The binder, a nanobody, covers a largely helical surface of the divalent-cation tolerance protein CutA from a Planctomycetales bacterium. Leucines lie there among glutamines and acidic side chains, with loops along the border.

Target sequence: MTEFIELTTTTASEQEARELAQLLVDQRLAACVHISGPIRSIYRWQGELCDAVEFHCSIKSLAAHAAQLMQLIRQAHSYDTPQIIVIPVTDCDPSYAQWWREQVAPDDSR

Starting binder sequence: QVQLVESGGGLVQAGGSLRLSCAASGSFLRILAAGWYRQAPGKERELVAAILVDGFKIYADSVKGRFTISRDNAKNTVYLQMNSLKPEDTAVYYCNFYLRVKEGGRSYIQEYWGKGTPVTVSS

In silico complex, binder last:
Amino acid sequence: MTEFIELTTTTASEQEARELAQLLVDQRLAACVHISGPIRSIYRWQGELCDAVEFHCSIKSLAAHAAQLMQLIRQAHSYDTPQIIVIPVTDCDPSYAQWWREQVAPDDSR
Amino acid sequence: QVQLVESGGGLVQAGGSLRLSCAASGSFLRILAAGWYRQAPGKERELVAAILVDGFKIYADSVKGRFTISRDNAKNTVYLQMNSLKPEDTAVYYCNFYLRVKEGGRSYIQEYWGKGTPVTVSS
Repeated sequence: MTEFIELTTTTASEQEARELAQLLVDQRLAACVHISGPIRSIYRWQGELCDAVEFHCSIKSLAAHAAQLMQLIRQAHSYDTPQIIVIPVTDCDPSYAQWWREQVAPDDSR
Repeated sequence: QVQLVESGGGLVQAGGSLRLSCAASGSFLRILAAGWYRQAPGKERELVAAILVDGFKIYADSVKGRFTISRDNAKNTVYLQMNSLKPEDTAVYYCNFYLRVKEGGRSYIQEYWGKGTPVTVSS
């Protein structure tokens, strides 16, 4: 079981990505959010081929917070069906890992 | 349009208790996160406690076991019960809300800060 995760989502605008990123960092649910874009998204939705411009968020957090992150992002997101993917982090630099732990709230399910 | 109403705080002896409250009023869709930060003189502002939209609670290590955050959804109010207070808890406590708001057919996230509530714990 991995300690760290990268969680990804996309937003319709850079401003929305920035708002989401600030929320997550302020709640200590993310150590860092990388925002990149514009990206071009090609996909089929309800039978139609879609071609949209979006912004990608890469969210660094703990596996213990994945459920809270997914729920908060779903409630904060402007899309009805946002892309939310959790990717386990199998290893990272020890100094970076120490900093990461300091930025994110510890797991306290008690 | 959205206003935060803070109450509570003051001067208390070490070992005592205080309860802070913060209510959000105005037009908004939902509370995404709410809680308190604090700032002591010469220190950076730090998160004390927060409650998320799903009810999950976050506490700073220094207050865990002594402080309890809760909310009343009908009143859009969060409470911080501060027990077993120590002189190092002395600070200005700022309530903070992240709200999902809708304005002109557009939905977005907006952060709100209270004006701050002084808490002094004497030894």

None of these binders has been made or assayed; structures and outcomes alike are computed. Numbering runs sequentially along each chain and follows no antibody scheme. All substitutions are in the binder, and the starting design is the first running best.

The first candidate combines L32Q and R100Y. In CDR1, Leu32 rests against target Leu23, Gln75 and Ala76, while Arg100 in CDR3 grazes target Gln75, His77 and Ser78. With this pair, predicted affinity falls sharply. No reliable binding arrangement emerges. A polar amide may suit the nonpolar patch under Leu32 poorly, but the two effects cannot be separated.

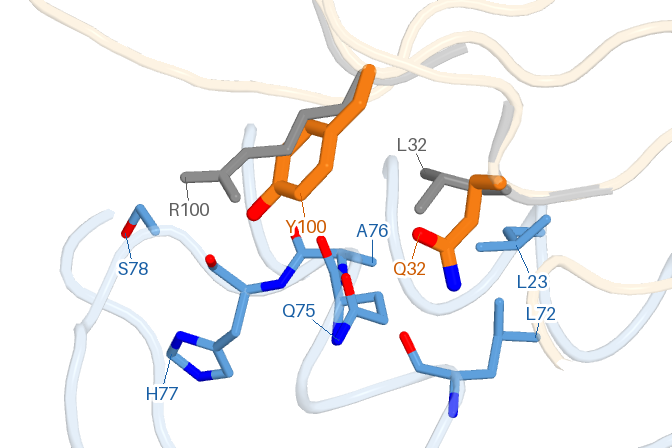
L32Q and R100Y are overlaid on the earlier pose, with old side chains gray, new ones orange and target residues, including Leu23, Gln75 and His77, blue. Throughout, dashed lines are the polar contacts of just the one model drawn; the text goes by what most predictions agree on, which may be fewer bonds.

The next candidate carries L52D, D54P, F56I and Y108H. In CDR2, Leu52, Asp54 and Phe56 contact target Gln27, Gln71 and Gln68, respectively; Tyr108 in CDR3 brushes target Glu19. The modelled interface is far worse than that of the running best. The binder cannot be placed with confidence, so contacts offer no explanation, although the new charge or the rigid proline could disturb CDR2.

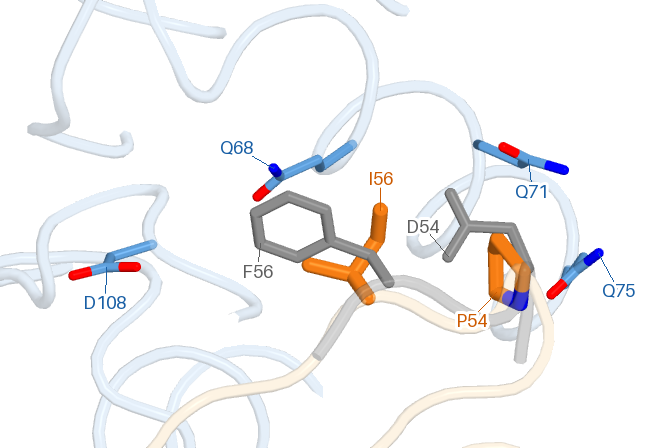
D54P and F56I are shown with target Gln68, Gln71, Gln75 and Asp108.

R100K alone replaces the arginine that skims target Gln75, His77 and Ser78. Carrying it, the binder is expected to attach more firmly, and this candidate becomes the running best. Lys100 hydrogen-bonds to the backbone of target Gln75 and His77, and binder Ile109 gains contact with target Leu20. The compact ammonium group probably fits the carbonyls at this helix end better than arginine's broad guanidinium.

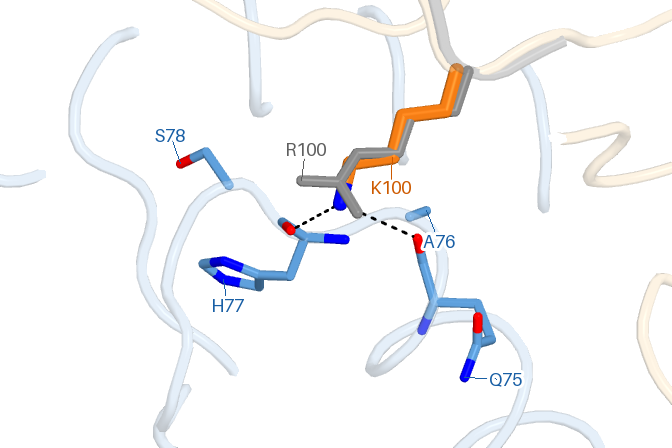
R100K is shown beside target Gln75, Ala76, His77 and Ser78.

I58D and Y108H alter a CDR2 isoleucine lying against target Gln27 and Leu29, and the tyrosine near target Glu19. Affinity is predicted to increase, and both are carried forward. Asp58 forms a salt bridge with target Arg28, His108 hydrogen-bonds to target Glu19, and binder Ile109 reaches target Leu23. Each substitution gives a charged target residue a partner, so either could account for the gain.

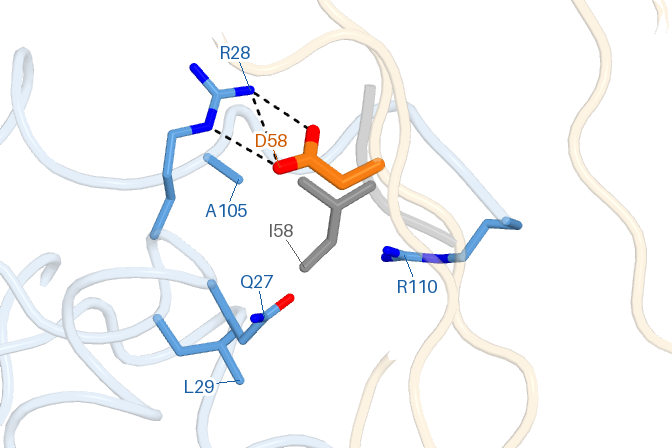
I58D is shown with target Gln27, Arg28 and Leu29.

L99G removes a CDR3 side chain that has no persistent target contact. The computed interface is worse than that of the running best. Gly99 makes no lasting contact either, but binder His108 loses its bond to target Glu19, and binder Ile109 leaves target Leu23. Glycine may loosen the loop that positions them.

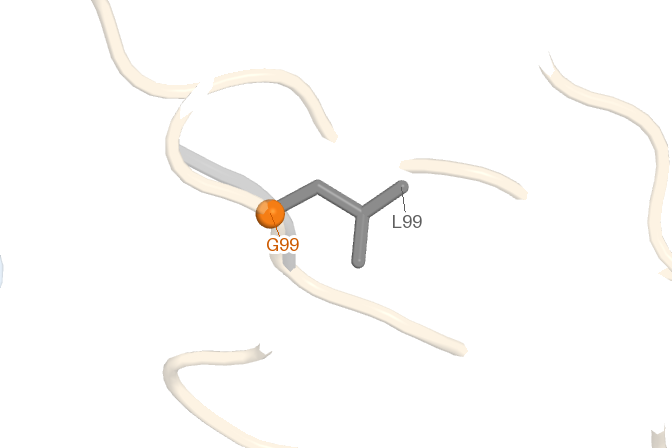
L99G is shown with no target residue close enough to draw.

F56I and Y59F change two CDR2 aromatics, Phe56 against target Gln68 and Tyr59 at the fringe of target Arg28. This candidate is predicted to hold less firmly. Ile56 still meets Gln68, Phe59 has no stable partner, and binder Leu32 and Leu47 lose target Leu72 and Arg28, respectively. Removing the ring at 56 or the hydroxyl at 59 may alter how the binder sits.

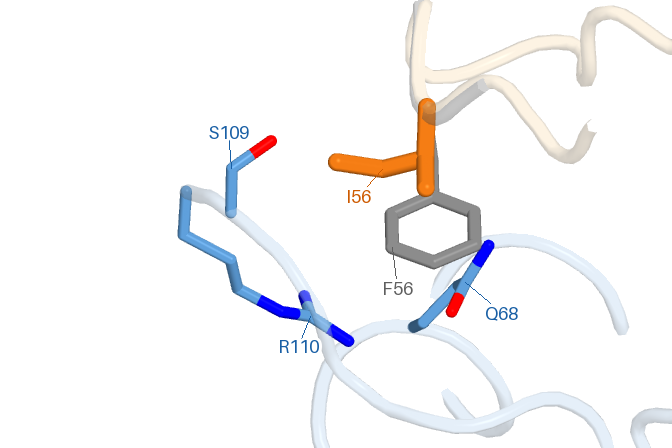
F56I is shown with target Gln68, Ser109 and Arg110.

R30L, L32V, Y98M and I109D come together. In the running best, Arg30 hydrogen-bonds to target Gln75, and Leu32 nestles among target Leu23, Leu72, Gln75 and Ala76. Tyr98 hydrogen-bonds to target Gln22 and Asp26 and leans on Leu23, while Ile109 covers target Glu19, Leu20, Leu23 and Ala76. Expected affinity drops steeply, and no dependable pose is found. The set strips polar bonds and puts a charge against leucines, either of which could be costly.

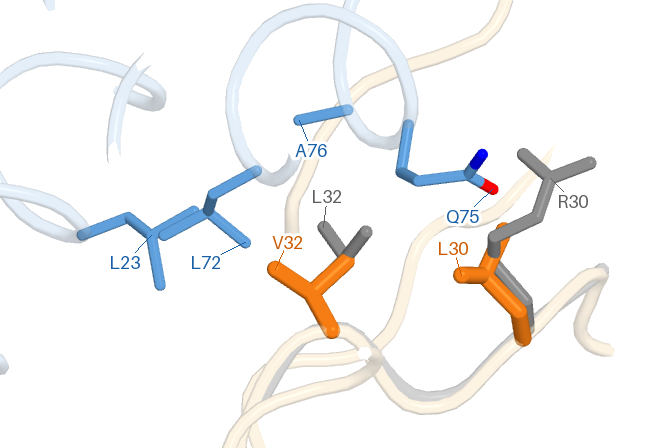
R30L and L32V are overlaid on the earlier pose beside target Leu23, Leu72, Gln75 and Ala76.

Another candidate joins L32Q, L52I, D54E and Y98L. Leu32 and Tyr98 share target Leu23, Leu52 touches target Gln27 and Leu29, and Asp54 touches target Gln71. Its predicted interface is far poorer than that of the running best, with the binder's placement uncertain. Losing the nonpolar Leu32 and the bonds of Tyr98 is a plausible cause, though neither is isolated.

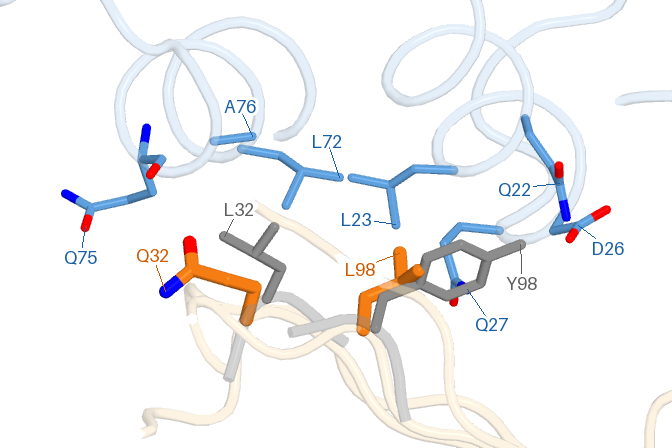
L32Q and Y98L are overlaid on the earlier pose near target Gln22, Leu23, Asp26 and Leu72.

L32I exchanges the leucine among target Leu23, Leu72, Gln75 and Ala76 for its isomer. The binder is expected to attach far less firmly. Ile32 keeps Gln75 and Ala76 but misses both target leucines, and binder Leu47, Val53 and Asp54 also lose contacts. Hydrophobicity alone seems insufficient here: the patch apparently needs leucine's shape, which branches farther from the backbone.

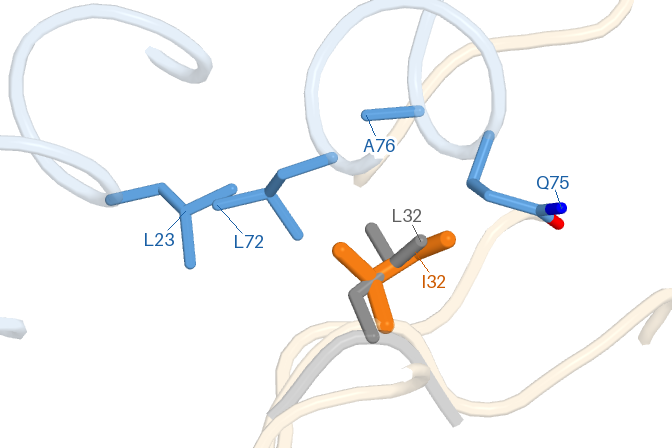
L32I is shown with target Leu23, Leu72, Gln75 and Ala76.

R30Q and H108N put amides in place of the residues that hydrogen-bond to target Gln75 and Glu19, respectively. Predicted affinity decreases. Both new side chains merely graze those partners, while binder Leu32 loses target Leu72 and binder Ile109 loses target Leu23. The cost may come from either substitution, through lost bonds or looser packing.

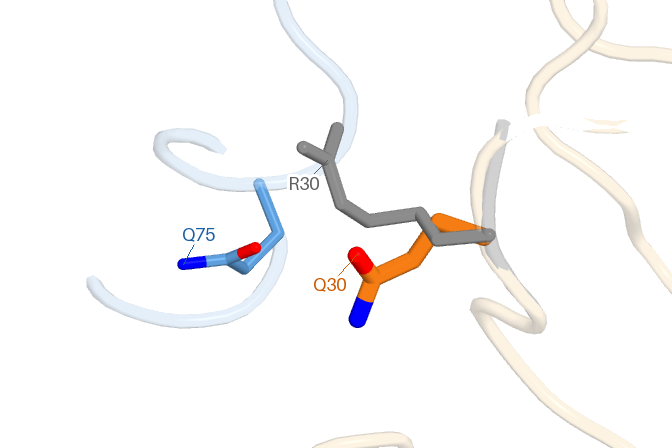
R30Q is shown with target Gln75.

H108R places a longer, positively charged residue where histidine bonds to target Glu19. The modelled interface is about equal to that of the running best, which keeps His108. Arg108 forms a salt bridge with Glu19 and lies against target Gln15. The charge pair may simply replace one adequate polar interaction with another.

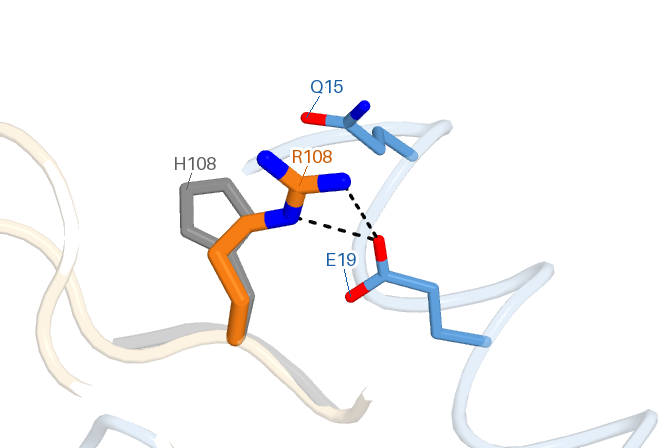
H108R is shown with target Gln15 and Glu19.

L32A and Y98G truncate two residues that meet target Leu23, the tyrosine also bonding to target Gln22 and Asp26. Attachment is predicted to be much weaker, and no credible pose remains. Such small residues presumably leave the nonpolar patch uncovered, though their separate contributions are unknown.

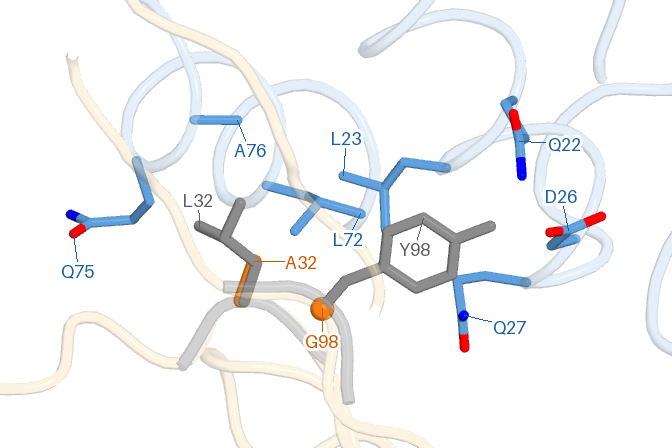
L32A and Y98G are overlaid on the earlier pose near target Gln22, Leu23, Asp26 and Ala76.

L52I and K100R change the leucine on target Gln27 and Leu29, and the lysine bonded to the backbone of target Gln75 and His77. Computed affinity declines. Ile52 keeps its contacts and adds target Leu72, but Arg100 bonds only to His77, and binder Ile109 loses target Leu23 and Ala76. Given the earlier result for R100K alone, the return to arginine is the likelier cause.

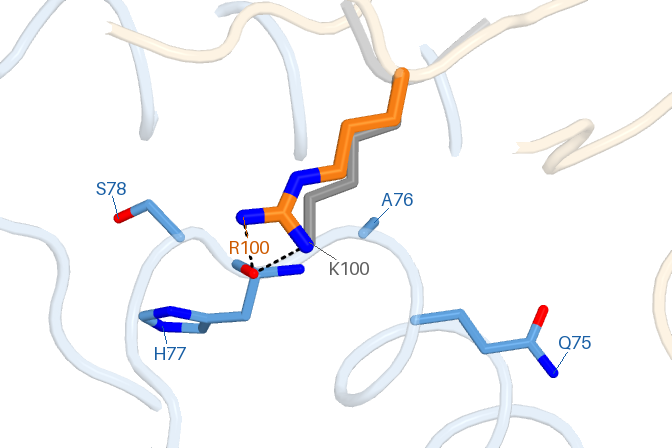
K100R is shown with target Gln75, Ala76, His77 and Ser78.

R106T shortens a CDR3 arginine that lightly touches target Ala12 and Ser13. The predicted interface roughly matches that of the running best, which stays unchanged. Thr106 has no regular target contact, and binder Leu47 parts from target Arg28, suggesting that these peripheral contacts contribute little.

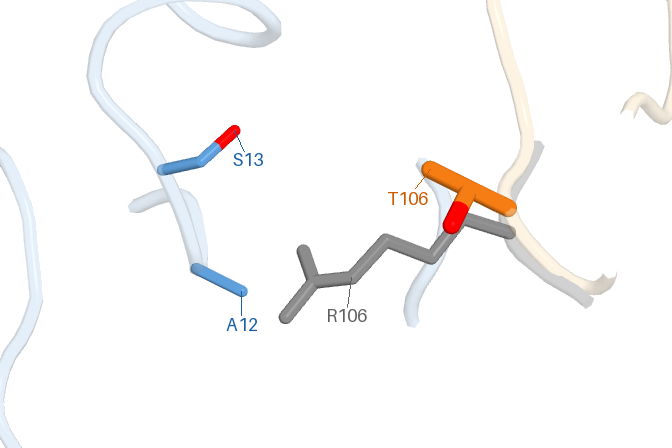
R106T is shown with target Ala12 and Ser13.

Y59F, now alone, removes the hydroxyl from the tyrosine that skims target Arg28. The binder is expected to attach about as firmly, and the substitution is not kept. Phe59 skims Arg28 too. The hydroxyl appears dispensable, which points to F56I as the likelier liability in the earlier pair.

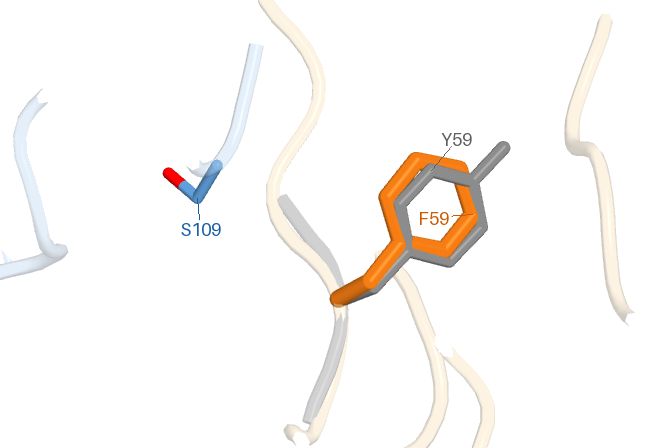
Y59F is shown with target Ser109.

R30L by itself replaces the CDR1 arginine bonded to both the backbone and side chain of target Gln75. Predicted affinity stays about level, and the running best retains Arg30. Leu30 hardly reaches Gln75, so those bonds seem worth little, perhaps because water can replace them. By inference, H108N probably mattered more than R30Q in their joint candidate.

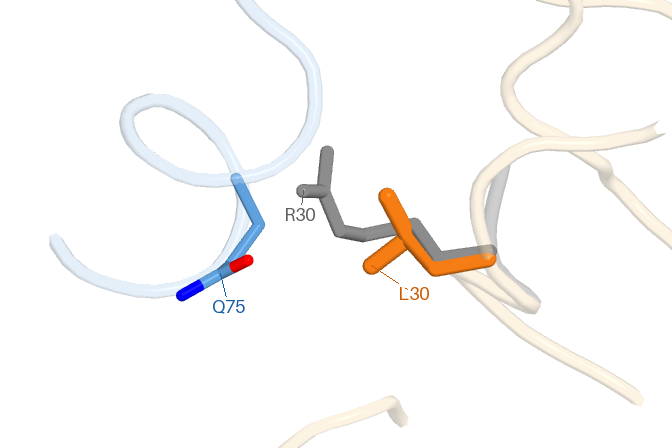
R30L is shown with target Gln75.

V53M and K100L alter a CDR2 valine resting on target Leu72 and Gln75, and the lysine bonded to the target backbone. The computed interface is far worse than that of the running best. The pose shifts: Met53 reaches target Leu23, Gln27, Leu29 and Leu72, while binder Leu32 loses Leu23. Leu100 touches target Gln75 and Ala76 without hydrogen bonds. Methionine may crowd Leu32 aside, and the missing lysine may compound that despite new contacts elsewhere.

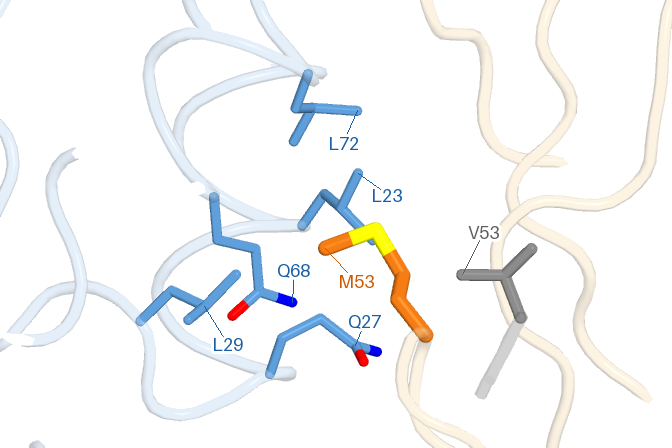
V53M is shown with the old binder overlaid on the new pose, near target Leu23, Gln27, Leu29 and Leu72.

L29K, D54T, F56W and S107T form the next candidate. Binder Leu29 has no sustained contact, Asp54 and Phe56 meet target Gln71 and Gln68, respectively, and Ser107 brushes target Ser78. The binder is predicted to attach more firmly, and all four enter the running best. Trp56 spans target Leu29, Gln68, Ala105 and Ser109, Thr54 adds a hydrogen bond to Gln68, and Thr107 settles against Ser78; Lys29 remains without a partner. The broader ring and new bond are plausible contributors, but no substitution can be credited individually.

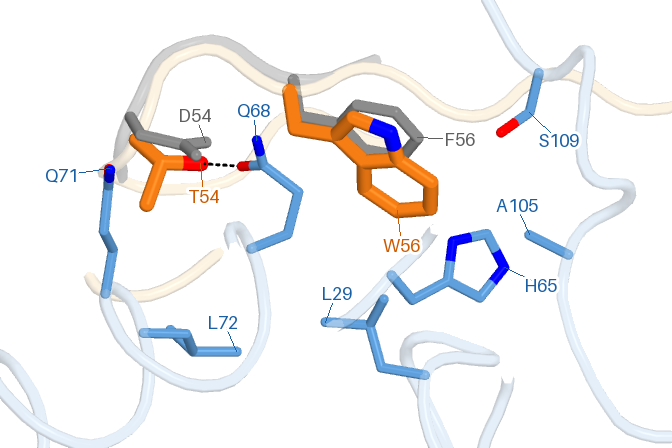
F56W and D54T are shown with target Leu29, Gln68, Gln71, Ala105 and Ser109.

V101F enlarges a CDR3 residue with no lasting target contact. Affinity is expected to change little, and the substitution is not adopted. Phe101 also finds no partner, which may explain the tolerance, although a few contacts lapse, including the bond from binder Tyr98 to target Gln22.

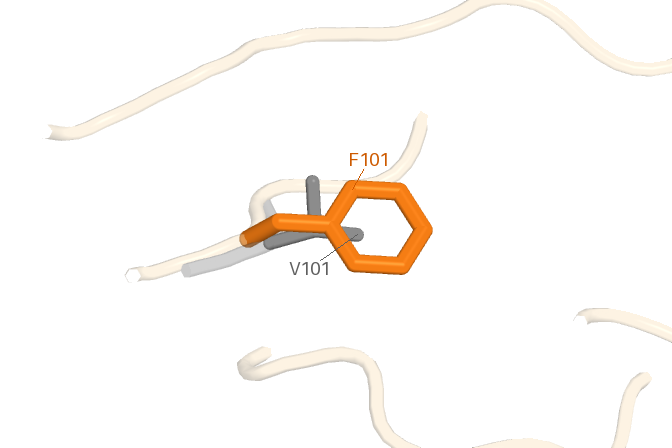
V101F is shown with no target residue within drawing range.

The best design overall carries L29K, D54T, F56W, I58D, R100K, S107T and Y108H. Its interface is modelled with confidence and is predicted to be far better than the starting one.

Final binder sequence: QVQLVESGGGLVQAGGSLRLSCAASGSFKRILAAGWYRQAPGKERELVAAILVTGWKDYADSVKGRFTISRDNAKNTVYLQMNSLKPEDTAVYYCNFYLKVKEGGRTHIQEYWGKGTPVTVSS

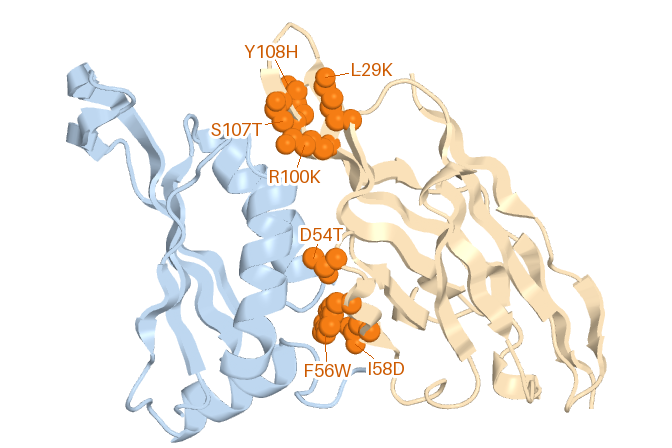
The whole final complex is shown with the target pale blue, the binder pale orange and side chains that differ from the start as orange spheres.

Against this target, the predictions favor a binder that covers target Leu23 and its neighbors with Leu32, Tyr98 and Ile109. The evidence is clearest for Leu32, where even isoleucine is costly; the other two change only alongside Leu32. Around this center, they favor lysine at binder position 100 to bond with the target backbone. Grouped substitutions also support an aspartate at 58 facing target Arg28, a large aromatic at 56, and threonine at 54 near target Gln68. At binder position 108, histidine or arginine serves to engage target Glu19.

Binder positions 30, 59, 101 and 106 tolerate the single substitutions tried. The predictions argue against reshaping Leu32, placing glycine at 99, or combining a longer side chain at 53 with the loss of Lys100. Extra contacts appear to offer little when they come at the expense of the packing on target Leu23 or the backbone bonds at target Gln75 and His77.